The target is a type II toxin-antitoxin system RelE/ParE family toxin from Fangia hongkongensis.

Target sequence: MIKTFKHKGLKQLWEHGVSRGVQQKHVEKLLSILTALDNISNEQEILTLFYRLRPHQLHGKRNSWALDVNGNWRLTFELIDGDVYIVDYRDYH

Starting antibody Fv, numbered sequentially along each chain: VH: EVKLVESGGGLVQPGGSLRLSCATSGFTFSDYVMAWVRQPPGKALEWLAFISNGEPRVTTDYSASVKGRFTISRDNSQSILYLQMNTLRAEDSATYYCARLPTEDDPSMYWGQGTLVTVSA VL: QVLMTQTPLSLPVSLGDQASISCRSSQSLSEDMPELNFEWYLQKPGQSPKLLIYKVSNRQSGVPDRFSGSGSGTDFTLKISRVEAEDLGVYYCFQVYGGIPTFGGGTKLEIK

Every structure and every verdict on binding here comes from computation, not measurement.

## Mutant 1: VH E55D

With VH E55D in CDR-H2, predicted binding is stronger. The glutamate only grazes target residues 57–59, whereas the aspartate rests against target His59 and hydrogen-bonds to it. The shorter side chain probably holds its carboxylate at a more suitable distance. This mutant becomes the parent.

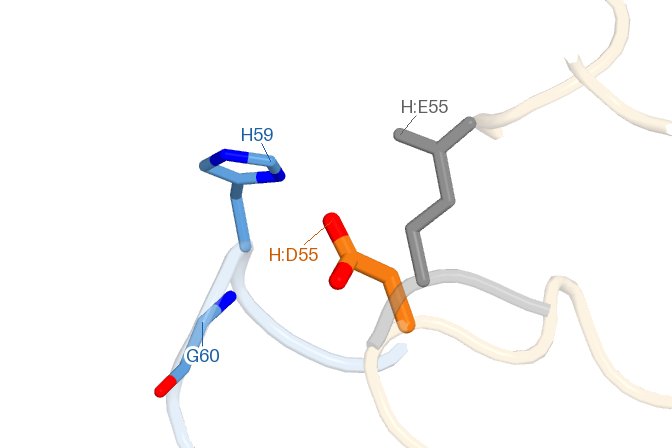
VH E55D beside target His59 and Gly60, with the old side chain gray, the new one orange and target residues blue. Only one of the repeated predictions is pictured each time, with dashes for its possible hydrogen bonds; some don't hold up in repeat predictions, and the text doesn't count them.

## Mutant 2: VH Y32S

The modelled interaction gets weaker with VH Y32S in CDR-H1. Tyrosine packs against target Arg54, while serine makes no lasting contact. Aromatic rings make good partners for arginine, and a new salt bridge from VH Asp31 to Arg54 apparently cannot compensate.

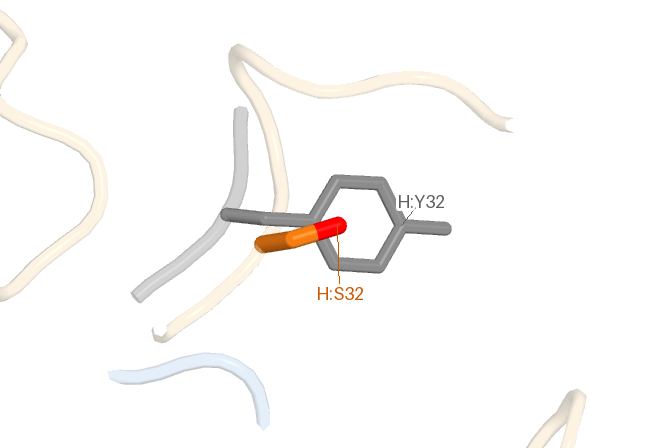
VH Y32S, with the old binder overlaid on the new pose and no target residue near enough to draw.

## Mutant 3: VL G98Y

VL G98Y in CDR-L3 weakens predicted binding. Glycine hardly reaches target Thr48, and tyrosine adds packing on target Asn39 and Leu49. However, the backbones of VH Asp31 and Pro107 lose hydrogen bonds to the target, so the ring may disturb the wider fit.

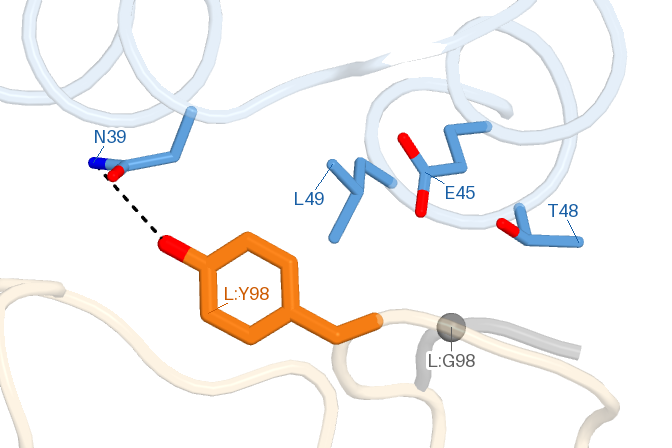
VL G98Y with target Asn39, Glu45, Thr48 and Leu49.

## Mutant 4: VH P56E, VL V96T

Combining VH P56E with VL V96T makes predicted binding weaker. VH Glu56 trades proline's packing on target Lys61 and Arg62 for hydrogen bonds to His59 and the Gly60 backbone. In CDR-L3, VL Thr96 hydrogen-bonds to the target Thr48 backbone but loses valine's contact with Tyr51. The new polar contacts may not repay the lost packing.

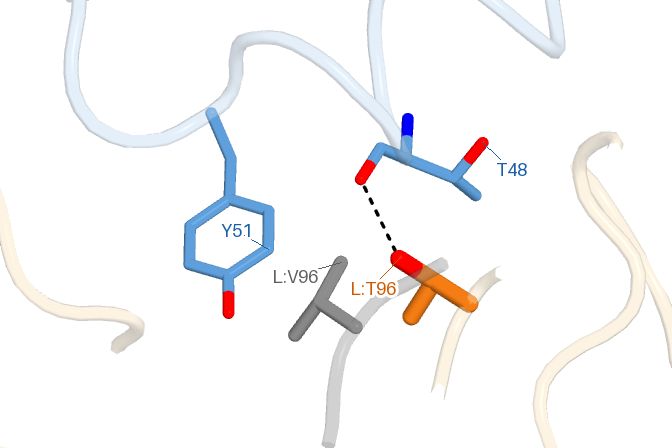
VL V96T beside target Thr48 and Tyr51.

## Mutant 5: VH D55R, VH P56L

For VH D55R with P56L, the modelled interaction gets much weaker. VH Arg55 loses the aspartate's hold on target His59, and VH Leu56 lies against that histidine instead of Lys61 and Arg62. A positive charge plausibly suits this basic loop poorly, though the substitutions are not separated here.

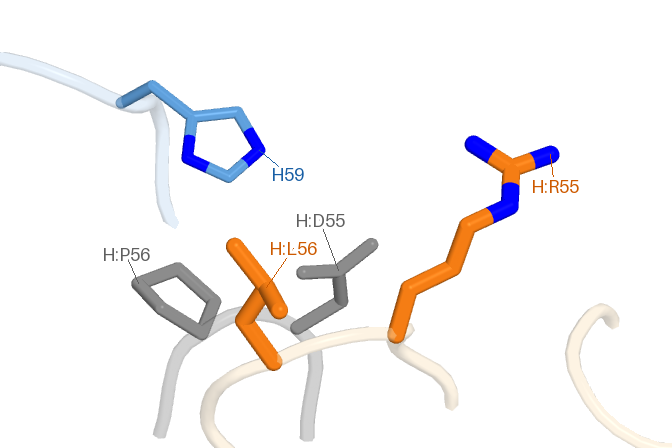
VH D55R and P56L near target His59, with the old binder overlaid on the new pose.

## Mutant 6: VL M33I, VL Y54E

Predicted binding is weaker with VL M33I and Y54E. In CDR-L1, isoleucine gives up methionine's contact with target Leu49. In the framework, glutamate replaces tyrosine's packing on target Arg52 with a salt bridge. VL Glu39 already pairs with that arginine, so another acid may add little.

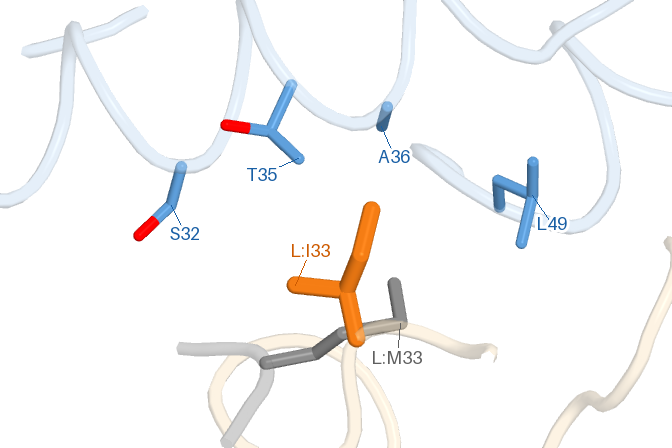
VL M33I with target Ser32, Thr35, Ala36 and Leu49.

## Mutant 7: VL N37W, VL V96I

VL N37W plus V96I leaves predicted binding far weaker. The asparagine packs on target Tyr51 and hydrogen-bonds to Arg52; tryptophan instead leans on Arg52 and bonds to the Leu49 backbone. VL Ile96 keeps valine's partners. Both side chains grow, so crowding around target Tyr51 is a possible cause.

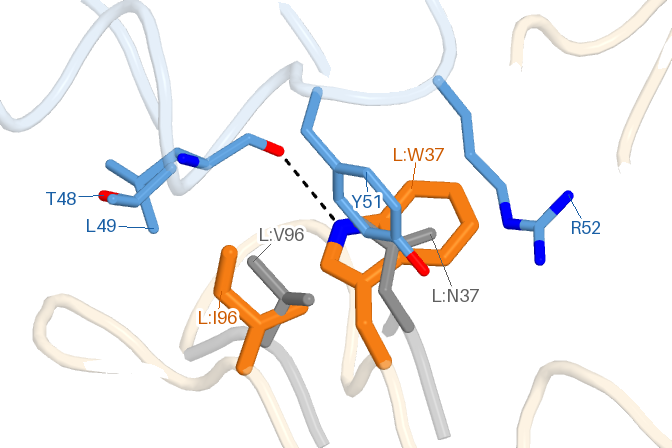
VL N37W and V96I among target Thr48, Leu49, Tyr51 and Arg52.

## Mutant 8: VH D55T, VL P34A

The modelled interaction gets weaker when VH D55T accompanies VL P34A. Threonine loses the hydrogen bond to target His59 and only brushes Gln57. Alanine, in CDR-L1, drops proline's contact with target Ser32. Either loss could be responsible.

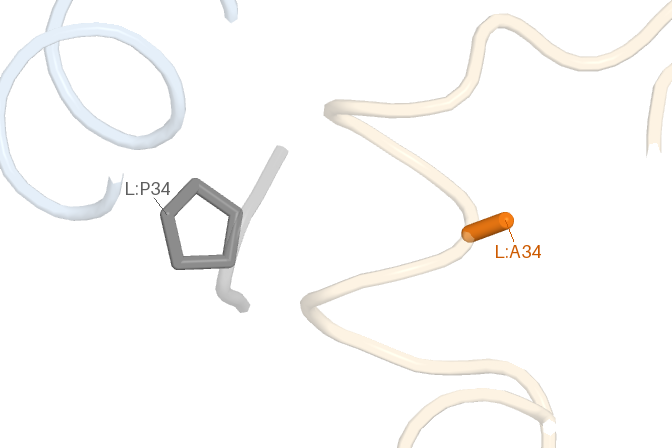
VL P34A, with the old binder overlaid on the new pose and no target residue within drawing range.

## Mutant 9: VL V96E

On its own, VL V96E makes predicted binding much weaker. Glutamate gains a hydrogen bond to target Tyr51 and a salt bridge to Arg52, but leaves Thr48, and the pose shifts. Putting a charge where valine packs probably costs more than those bonds return.

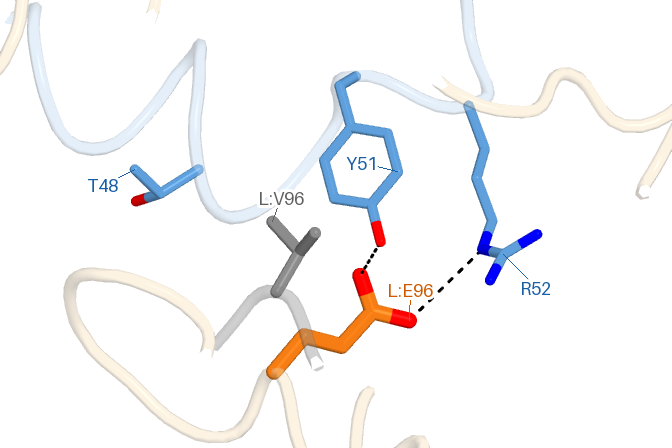
VL V96E with target Thr48, Tyr51 and Arg52.

## Mutant 10: VL P34Q, VL E35L

With VL P34Q and E35L, the modelled interaction gets stronger. Glutamine extends proline's contact with target Ser32 to Glu28 and Lys29. Leucine replaces a loosely engaged glutamate and settles against target Ser32, Ile33 and Phe50, while VL Asp32 gains a hydrogen bond to Ser32. Fuller coverage of this partly hydrophobic helical surface likely helps. The pair shares the credit, and this is the new parent.

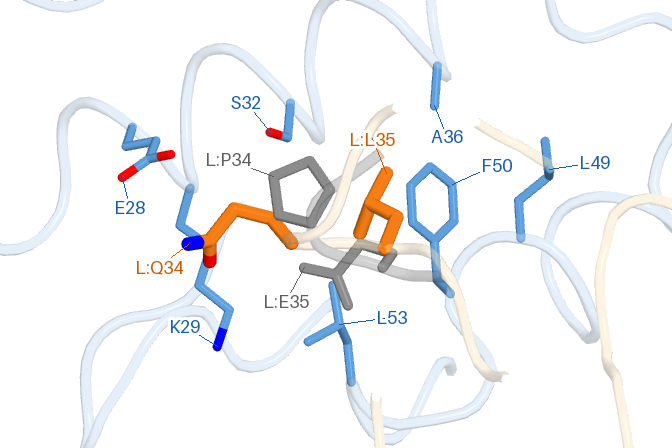
VL P34Q and E35L with target Glu28, Lys29, Ser32, Ala36, Leu49, Phe50 and Leu53.

## Mutant 11: VL N37E

Predicted binding is essentially unchanged by VL N37E. Glutamate keeps the packing on target Tyr51 and turns the hydrogen bond with Arg52 into a salt bridge. The cost of desolvating the charge may cancel that gain. The parent keeps its asparagine.

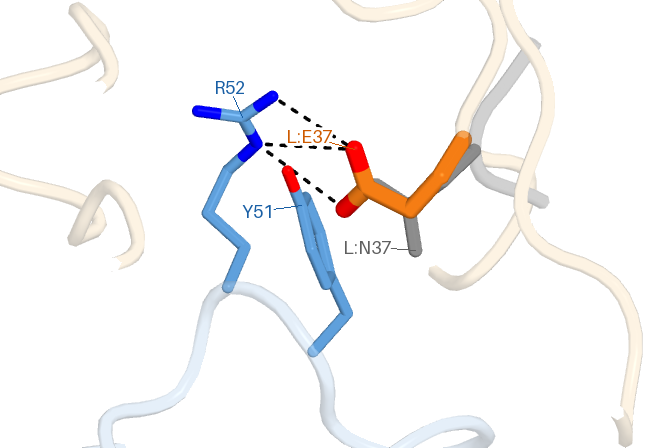
VL N37E next to target Tyr51 and Arg52.

## Mutant 12: VH Y32S, VL D32L

Pairing VH Y32S with VL D32L gives weaker predicted binding. Serine again loses target Arg54, and leucine swaps the aspartate's hydrogen bond to target Ser32 for packing on Thr35. Since Y32S alone is already unfavorable, the leucine's share is unclear.

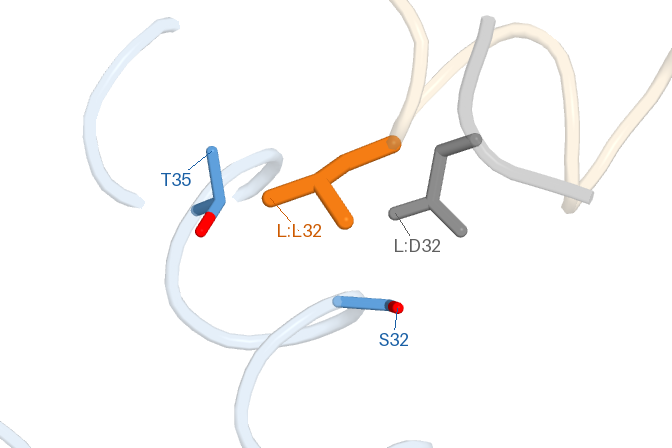
VL D32L beside target Ser32 and Thr35.

## Mutant 13: VL Q34A, VL V96I

The modelled interaction gets far weaker with VL Q34A and V96I. Alanine touches target Ser32 and Thr35 but no longer reaches Glu28 or Lys29. Isoleucine keeps valine's contacts, as in mutant 7. Its presence in both large drops casts suspicion on the extra bulk without isolating it.

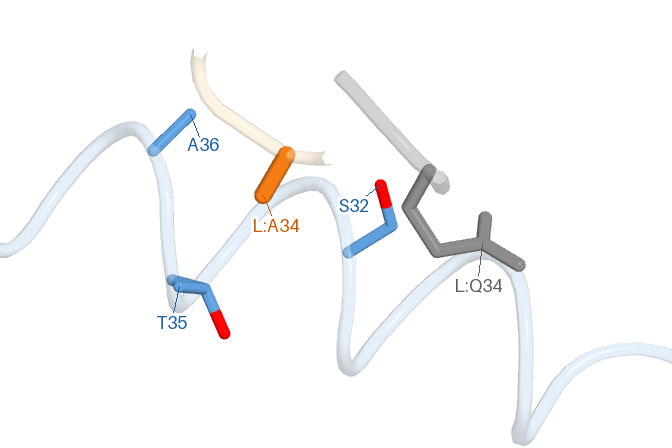
VL Q34A, with the old binder overlaid on the new pose, near target Ser32, Thr35 and Ala36.

## Mutant 14: VH P102R, VH D105E

In CDR-H3, VH P102R with D105E makes predicted binding much weaker. Proline's packing on target Tyr51 and Arg52 gives way to a positive charge close to Arg52, and the VH Pro107 backbone loses its bond to that residue. VH Glu105 scarcely meets the target, so repulsion and lost packing are the likelier causes.

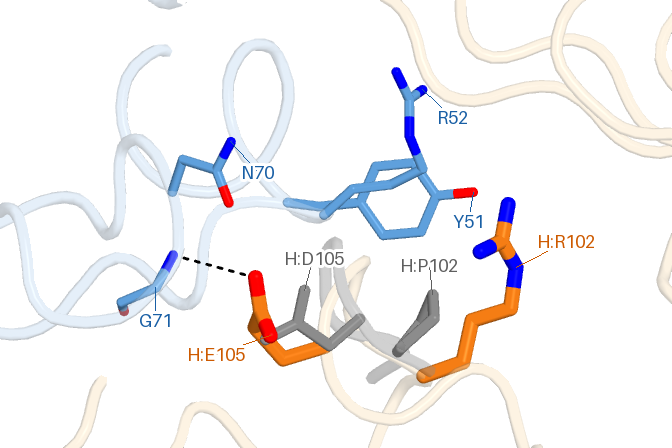
VH P102R and D105E with target Tyr51, Arg52, Asn70 and Gly71.

## Mutant 15: VH P56L, VH E104D

Predicted binding is stronger with VH P56L and E104D. Leucine keeps proline's packing on target Lys61 and Arg62 and adds Gly60. In CDR-H3, aspartate preserves the salt bridge to target Lys29 and the backbone bond to Arg52, to which the VH Thr103 backbone now also bonds. Either substitution could drive the gain, and both enter the parent. In hindsight, D55R looks the likelier problem in mutant 5.

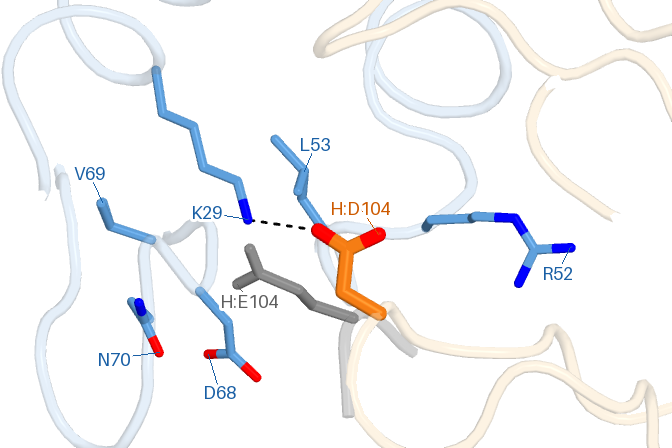
VH E104D with target Lys29, Arg52, Leu53, Asp68, Val69 and Asn70.

## Mutant 16: VH Y32L, VH D55E

VH Y32L with D55E makes the modelled interaction much weaker. Leucine still touches target Arg54, though without an aromatic face. Glutamate stays against target His59 but loses the hydrogen bonds to it and to the Gly60 backbone, consistent with the preference for aspartate in mutant 1.

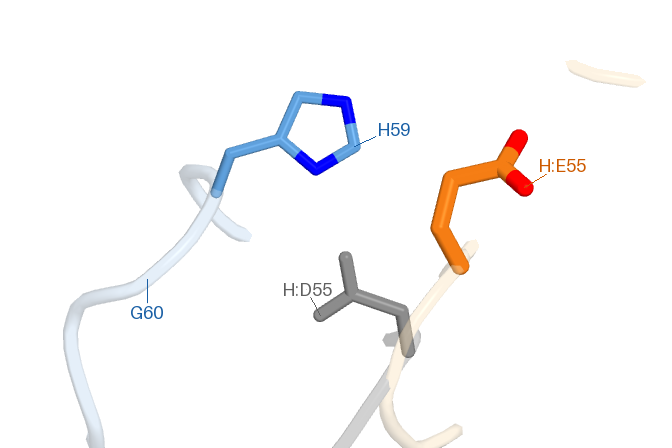
VH D55E beside target His59 and Gly60.

## Mutant 17: VH G54R, VL V96E

With VH G54R and VL V96E, predicted binding is far weaker. The CDR-H2 glycine's backbone hydrogen-bonds to target Gln57, whereas arginine finds no stable partner. VL Glu96 keeps target Tyr51 but loses Thr48. V96E is very costly even alone, so the arginine's effect remains uncertain.

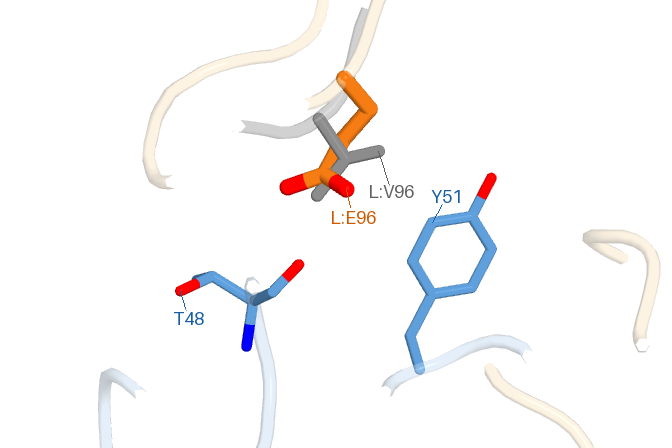
VL V96E next to target Thr48 and Tyr51.

## Mutant 18: VH Y32T, VH T59M

The modelled interaction gets much weaker for VH Y32T with T59M. VH Thr32 loses target Arg54, as serine does. In CDR-H2, methionine spreads onto target Ile46, Leu47 and Trp65 but forfeits threonine's hydrogen bond to Glu43. The added packing apparently cannot offset those losses.

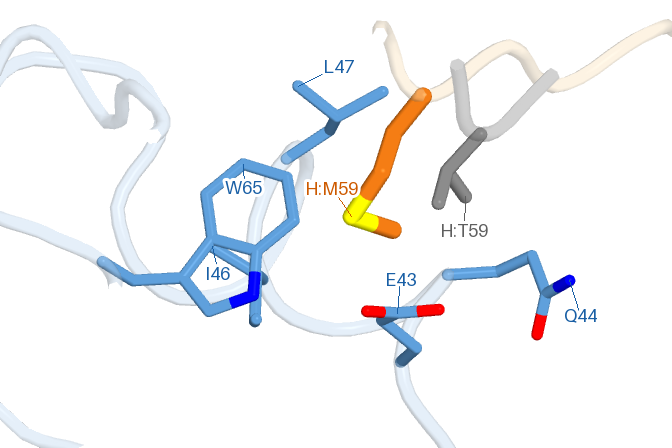
VH T59M among target Glu43, Gln44, Ile46, Leu47 and Trp65.

## What the predictions favor

The best design is mutant 15, carrying VH E55D, P56L and E104D with VL P34Q and E35L. Its modelled interface is confident, and its predicted binding is far stronger than that of the starting Fv.

Final sequence: VH: EVKLVESGGGLVQPGGSLRLSCATSGFTFSDYVMAWVRQPPGKALEWLAFISNGDLRVTTDYSASVKGRFTISRDNSQSILYLQMNTLRAEDSATYYCARLPTDDDPSMYWGQGTLVTVSA VL: QVLMTQTPLSLPVSLGDQASISCRSSQSLSEDMQLLNFEWYLQKPGQSPKLLIYKVSNRQSGVPDRFSGSGSGTDFTLKISRVEAEDLGVYYCFQVYGGIPTFGGGTKLEIK

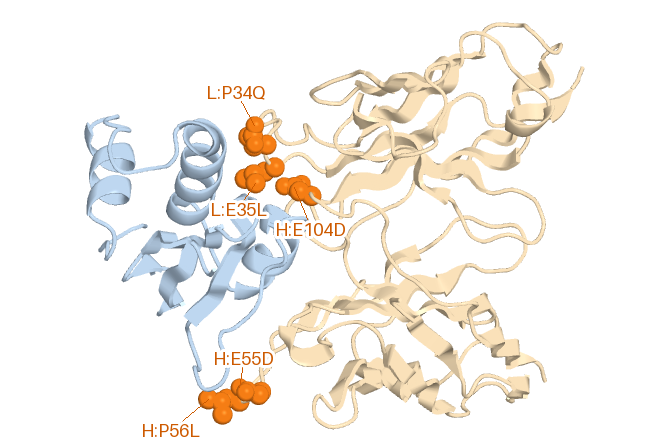
The whole final complex, with the target pale blue, the binder pale orange and side chains that differ from the start as orange spheres.

Target Tyr51 and Arg52 form the center of the interface. The predictions favor compact, nonpolar packing there from VL Val96 and VH Pro102, alongside VL Tyr54, the salt bridge from VL Glu39, and either asparagine or glutamate at VL 37. Nearby, target Arg54 appears to want the aromatic ring of VH Tyr32.

Along the target's 57–62 loop, the models favor a short acid at VH 55 and accommodate leucine at VH 56, while VH Thr59 supplies a hydroxyl to target Glu43. On the helix carrying target Lys29 and Ser32, they favor glutamine at VL 34 together with leucine at VL 35, and an acid at VH 104 pairs with the lysine.

The changes to avoid, although many are seen only in pairs, are positive charge beside target Arg52 or His59, charge or extra bulk at VL 96, large rings at VL 37 or 98, and loss of VH Tyr32. An extra salt bridge is a poor reason to give up existing packing.